# Reading the interface of a minibinder for an ArsR-type domain

The target is a bacterial HTH ArsR-type domain-containing protein, possibly just one domain of it. The binder is a 92-residue helical miniprotein. All structures and binding effects here are computed rather than measured, so they may be mistaken.

Target: MMKTEEIAKAFKELGHATRLLVFKRLVKAGEKGVSVGTLKDELDIPNSTLSHHISSLVSAGLIKQKREGRVLYCSVEYDKLLSVISFLQDECCIEDTK

Starting binder: SEAYLKRLFNKLMDELDAAYGGEDGYISNKKLAKIHKLYQLIDEAISGEEMAALDAAKSKEERVKLYAKYVRQAGPEAIALLEQIVLEPDED

The two are predicted to dock like this:
């Protein structure tokens, strides 16, 4: 499904420690996601920094941000996450014959 | 022009503080999309070390100074987008 270039781009975006922490927190939350306010409180980082990392993850297609009422929520694009994982797992260790 | 860009980023950060605080601020989906695009342009223009400097900044003043520098590195499209985000009325 995803080309190697798309997989590489996902890894490039996740190759930043703070951004990776944001992403991992969202992975834990599942389909309902996490409000931006909750992310801010849990990660204890400036809102501008959080907004920047969220924007980068959205632009990479790794997460989506949507409004429910007055509250902004972030959630993972799980199809894309699973594609990245599947890319690494595909044919794993198949040359092991023992 | 540095002072001008700093003023724009100060306003953007104030809006983000209000919106992420959840009570008094609102940022429309159209404005969020512009903010996402602005940060995309900045990311394309800066190194990993420059991004790390933003994370390491200890004050709003330092972050504003870095963003003013980085948006200039990103070029005229990024500056115009920042102006649209901060200066134009928010419409949904």
């Amino acid at each position: 499904m995803m080309k190697t270039e798309e997989i590489a781009k996902a890894f490039k975006e996740l190759g930043h420690a703070t951004r990776l922490l944001v992403f991992k927190r969202l992975v834990k939350a599942g389909e309902k996601g996490v409000s931006v306010g909750t992310l801010k409180d849990e990660l204890d980082i400036p809102n501008s920094t959080l907004s920047h990392h969220i924007s980068s993850l959205v632009s990479a297609g790794l997460i989506k941000q949507k409004r429910e009422g007055r509250v902004l929520y972030c959630s993972v694009e799980y199809d894309k996450l699973l594609s990245v994982i599947s890319f690494l797992q595909d044919e794993c260790c198949i040359e092991d014959t023992k | 022009s540095e002072a001008y860009l700093k003023r724009l980023f100060n306003k953007l950060m104030d809006e983000l503080d209000a919106a992420y605080g959840g009570e008094d601020g609102y940022i429309s989906n159209k404005k969020l999309a512009k903010i996402h695009k602005l940060y995309q342009l900045i990311d394309e223009a800066i190194s990993g070390e420059e991004m790390a400097a933003l994370d390491a900044a200890k004050s709003k003043e330092e972050r504003v100074k870095l963003y003013a520098k980085y948006v200039r590195q990103a070029g005229p499209e990024a500056i115009a987008l920042l102006e649209q985000i901060v200066l134009e009325p928010d419409e949904d």

The binder lies across the target helix running from N47 to S59. Binder helix 1 meets its beginning, while helix 2 sets H36, Y39 and D43 against the target's S55 and H52. The loop between them reaches the target's R67 and R70. From helices 3 and 4, binder M51, D55 and Y67 gather around target histidines H16, H52 and H53.

Each variant is compared with the template, meaning the best design so far.

## 1. N29D+H36N+D43S

With N29D+H36N+D43S, the complex is predicted to form about as readily, and the template stays. All three sit in binder helix 2. D29 gains a salt bridge to target R67, while N36 still hydrogen-bonds to target Q65 but no longer to S55. S43 keeps its bond to target H52 and loses R19 and S56. Gains and losses may cancel.

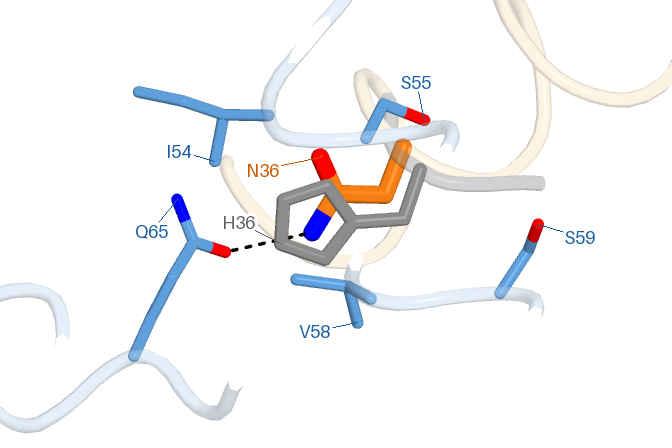
H36N near target I54, S55, V58, S59 and Q65, with the old side chain gray, the new one orange and target residues blue. Throughout, dashed lines are the polar contacts of just the one model drawn; the discussion ignores those that don't recur across predictions.

## 2. N29D

N29D alone likely favors complex formation, and it enters the template. The binder's asparagine only grazes target R67, whereas the similarly sized, negatively charged aspartate forms a salt bridge with it. That pairing plausibly explains the gain, and suggests that H36N and D43S together offset it in the previous variant.

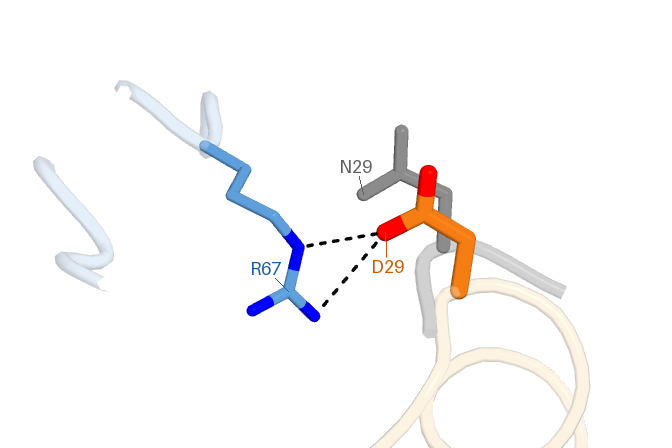
N29D beside target R67.

## 3. M13Q+A80S

M13Q+A80S is predicted to be tighter than the template, and both substitutions carry forward. In binder helix 1, Q13 rests against target S48 as methionine did, though its polar amide may suit a serine neighbor better. Position 80, in helix 5, has no lasting target contact either way. Elsewhere, binder D43 regains a salt bridge to target R19 that lapsed with N29D. Neither substitution can be credited alone.

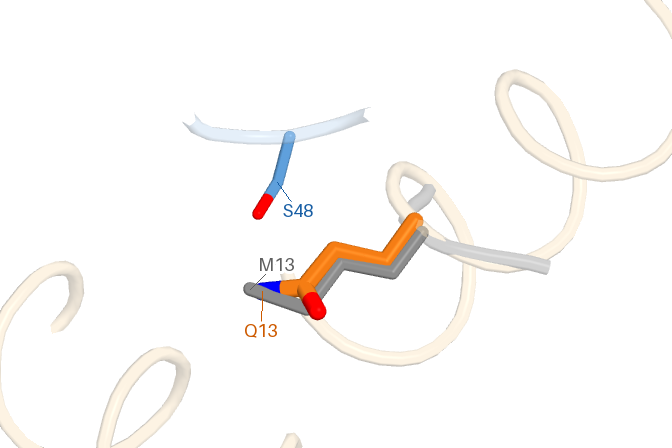
M13Q beside target S48.

## 4. D17N+D29E+Y67W

The D17N+D29E+Y67W variant's predicted affinity drops sharply. Binder N17 preserves the hydrogen bond to target N47, but E29 loses the R67 salt bridge despite keeping its charge. In helix 4, W67 still leans on target H52, without tyrosine's hydrogen bond to it or its contact with T49. Either loss could contribute.

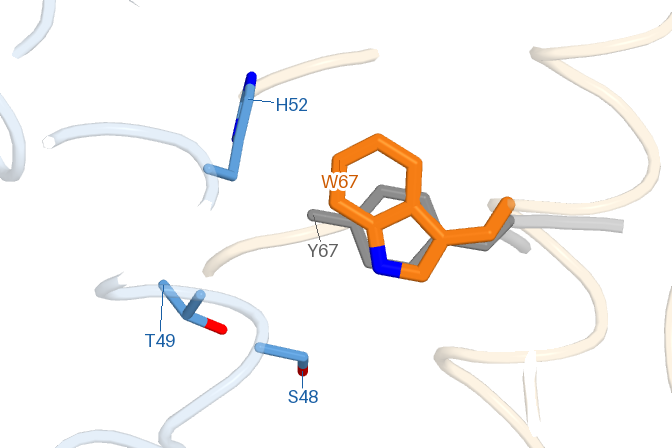
Y67W near target S48, T49 and H52.

## 5. D43T+G48L

Upon D43T+G48L, the modelled complex forms far less readily. Binder T43 retains the hydrogen bond to target H52 but gives up the R19 salt bridge and the bond to S56. In helix 3, L48 replaces a glycine that brushed target H16 and finds no stable contact. Serine at 43 lost similar contacts in variant 1 without such a drop, so the added bulk at 48 may share the blame.

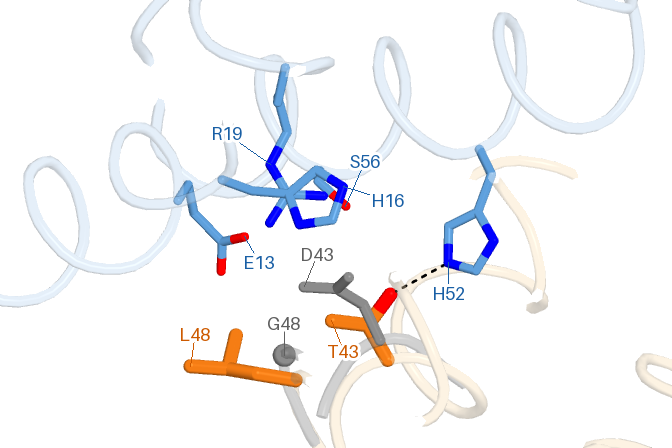
D43T and G48L near target E13, H16, R19, H52 and S56.

## 6. D55E

D55E likely disfavors complex formation strongly. In binder helix 3, the glutamate still hydrogen-bonds to target T18 and H53, and it packs against H16 instead of T18. However, binder M51 loses target H53, Y67 loses T49, and Q40 loses a bond to S59. The extra methylene may keep the local bonds only by nudging the surrounding interface out of place.

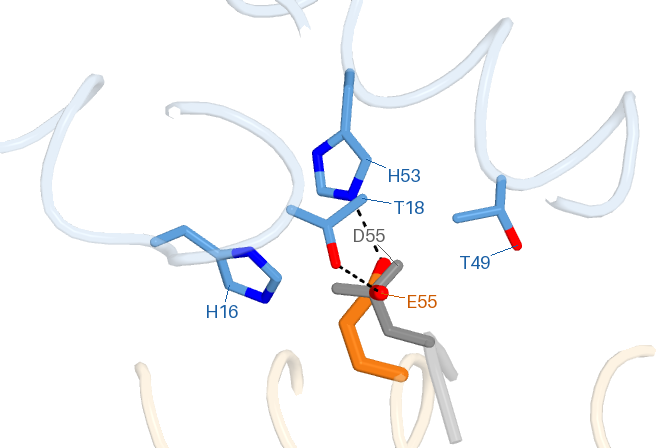
D55E among target H16, T18, T49 and H53.

## 7. Y39F+S59T+E91Q

Y39F+S59T+E91Q is predicted to bind more tightly and becomes the template. Without the hydroxyl, binder F39 still covers target S51 and H52 but leaves S55. Binder loop positions 59 and 91 have no persistent target contact before or after, and binder D55 picks up contacts with target H16. Position 39 is the only one at the interface, but its effect is not isolated.

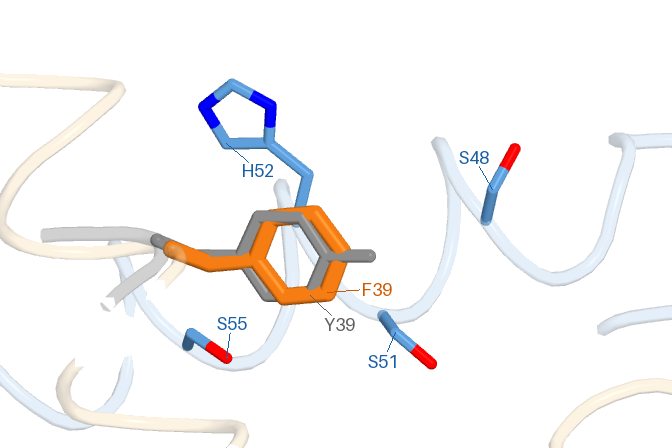
Y39F near target S48, S51, H52 and S55.

## 8. I27M+D43E+I46K

Computed affinity falls steeply for I27M+D43E+I46K. Binder loop residue 27 bonds to target R67 through its backbone, which methionine preserves. E43 keeps the R19 salt bridge but loses its bond to target S56 and its packing on H52. K46, like the isoleucine before it, only skims H52. The longer acid may fit poorly, or the lysine may be unwelcome near the target's histidines.

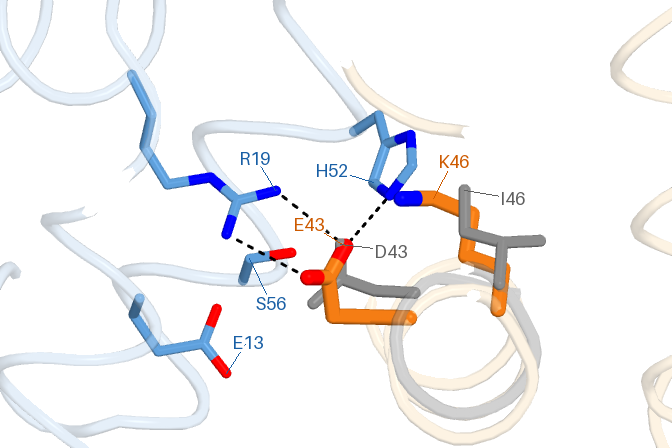
D43E and I46K near target E13, R19, H52 and S56.

## 9. F39R+Y67F

With F39R+Y67F, the complex is predicted to form much less readily. No reliable binding arrangement emerges, so the new contacts are unknown. In the template, both binder rings lie against target H52. Swapping one for a flexible, charged arginine and removing the other's hydrogen-bonding hydroxyl could undermine that support.

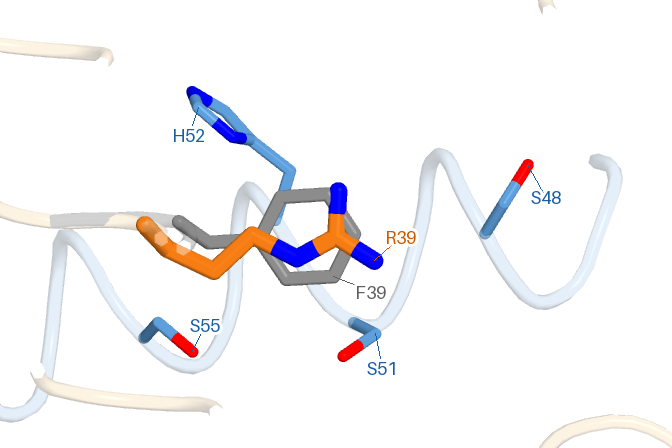
F39R near target S48, S51, H52 and S55.

## 10. Q73R

Q73R likely leaves complex formation unaffected and is not kept. Neither glutamine nor arginine at this helix 4 position holds on to the target. Binder D55 loses its contacts with target H16 at no apparent cost, which suggests they are dispensable.

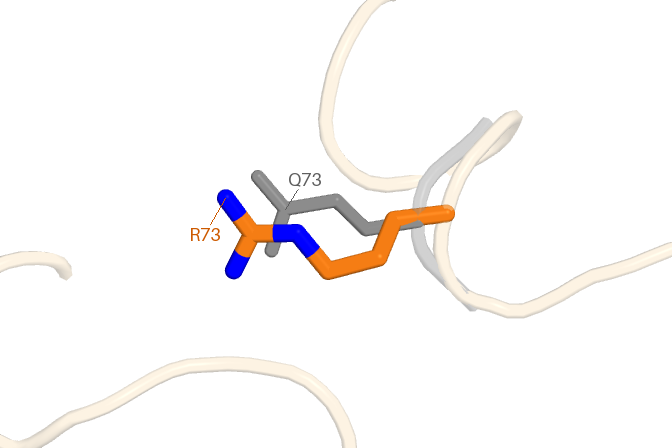
Q73R, with no target residue close enough to be drawn.

## 11. L54H

L54H is expected to be much looser than the template. The leucine in binder helix 3 hardly reaches target T49 and H52, while histidine packs against the former and hydrogen-bonds to the latter. Meanwhile, binder Y67 loses T49. A polar side chain here may disturb Y67 or the binder's own packing, so new contacts need not mean a better design.

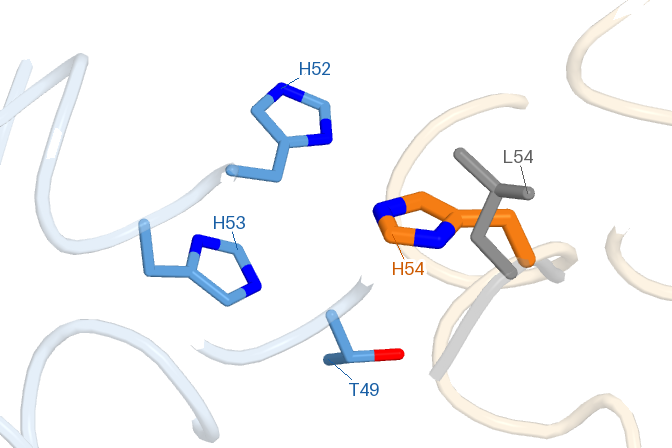
L54H near target T49, H52 and H53.

## 12. Y26V+F39V+L54E

The Y26V+F39V+L54E variant's expected affinity decreases greatly, and its placement is too uncertain to read contacts from. The binder loses the loop ring that lay on target R67 and R70, as well as the ring on S51 and H52. It also puts a charge in place of L54. Valine probably cannot cover what those rings did, though the three effects cannot be separated.

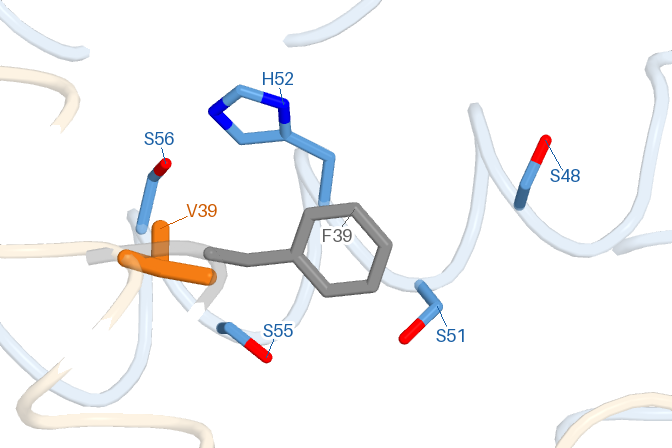
F39V near target S48, S51, H52, S55 and S56.

## 13. D43N+R63Y+Y67F

Upon D43N+R63Y+Y67F, predicted complex formation becomes far less favorable. Binder N43 removes the like-charge encounter with target E13 and hydrogen-bonds to E13, R19 and S56, but sacrifices the salt bridge. In helix 4, Y63 sits on target P46 as arginine did, and F67 packs against S48, T49 and H52. Neither N43 nor F67 hydrogen-bonds to target H52, which may outweigh the new contacts.

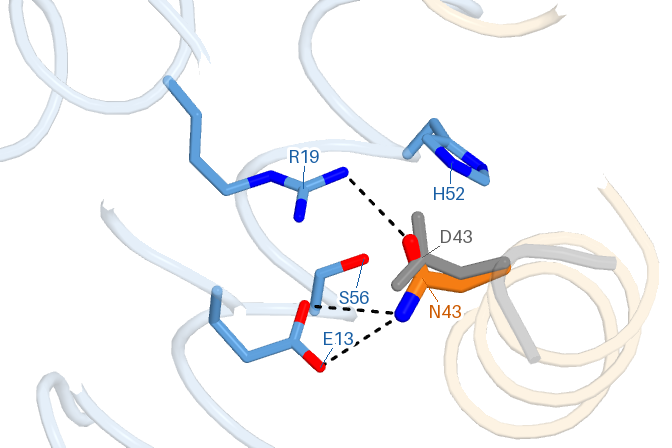
D43N among target E13, R19, H52 and S56.

## 14. D17Q+L54Y+Y67T

D17Q+L54Y+Y67T likely works strongly against complex formation. Binder Q17 maintains the hydrogen bond to target N47, and Y54 reaches S48 and T49. The short T67, however, has no sustained target contact. A tyrosine at 54 apparently cannot stand in for the one at 67, and losing the leucine may carry its own cost.

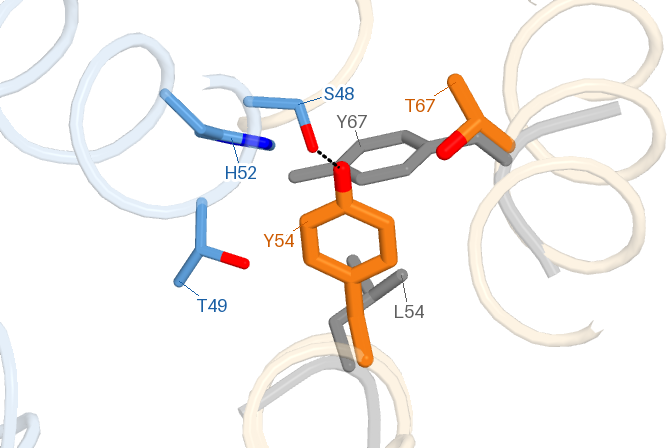
L54Y and Y67T near target S48, T49 and H52.

## 15. D29M+D43S+M51Q

D29M+D43S+M51Q is predicted to bind far more loosely. Binder M29 touches target R67 but has no charge to pair with it, and S43 again keeps only its bond to H52. In helix 3, Q51 scarcely meets target H16, H52 and H53, against which methionine nestled. Both salt bridges and a nonpolar contact patch go at once, so the blame is hard to assign.

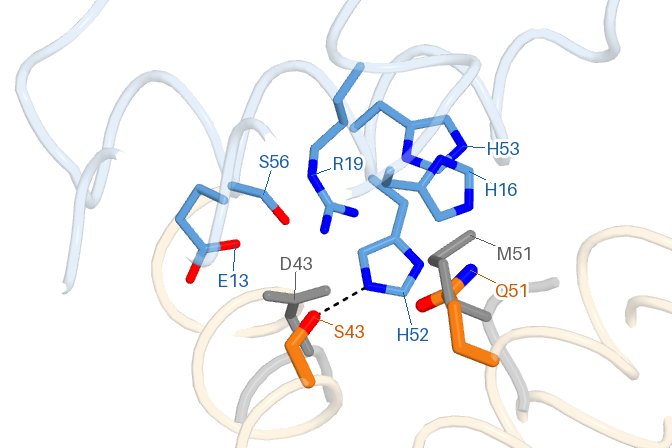
D43S and M51Q near target E13, H16, R19, H52, H53 and S56.

## 16. Q40T+A52N

The Q40T+A52N variant's predicted affinity is about the same, and the template stays. In binder helix 2, T40 keeps contact with target S59 but no longer bonds to the backbone of S55. In helix 3, N52 loses the backbone hydrogen bond that alanine made to target H16. These contacts appear to matter little.

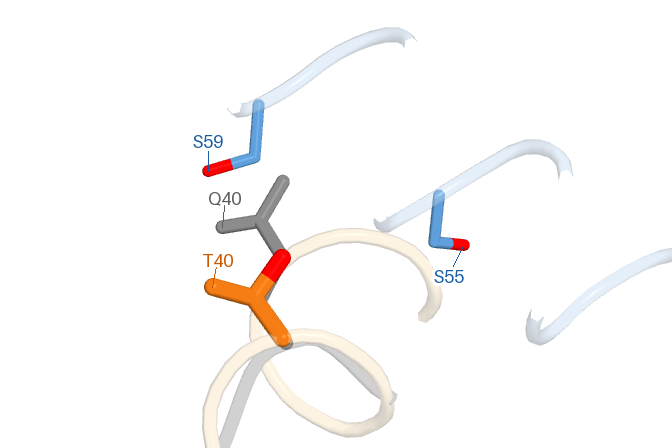
Q40T near target S55 and S59.

## The best design and what the target favors

Variant 7 is the best overall, carrying M13Q+N29D+Y39F+S59T+A80S+E91Q. It is predicted to bind far better than the starting design, with a confidently modelled interface.

Final binder: SEAYLKRLFNKLQDELDAAYGGEDGYISDKKLAKIHKLFQLIDEAISGEEMAALDAAKTKEERVKLYAKYVRQAGPEAISLLEQIVLEPDQD

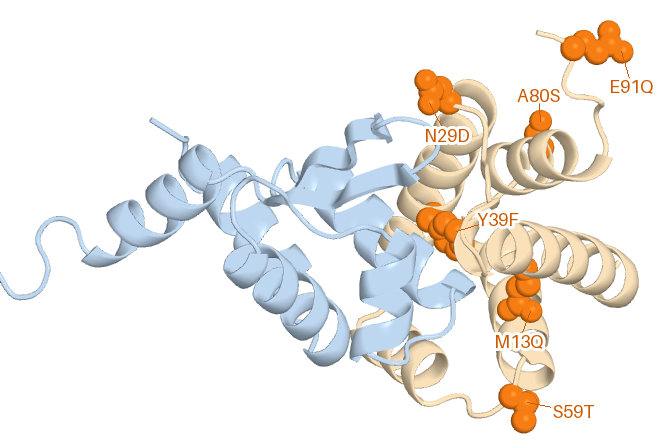
The final complex, with the target pale blue, the binder pale orange and side chains that differ from the start as orange spheres.

The predictions favor surrounding target H52 with a ring at binder position 39, methionine at 51 and a hydrogen-bonding tyrosine at 67. They also favor short acids: binder D29 for target R67, D43 for R19, H52 and S56, and D55 for T18 and H53. Evidence is cleanest for D29, D55 and the leucine at 54, each tested alone.

Around that center, the favored design keeps binder Q13 on target S48, D17 and Y20 on N47, Y26 on R67 and R70, and H36 on S55 and Q65. Binder positions 40, 52 and 73 look more forgiving.

The predictions argue against lengthening the interface aspartates to glutamate, putting polar side chains at 54, or giving up the ring at 39 or the tyrosine at 67. This target appears to reward side chains of the right length and chemistry more than extra contacts.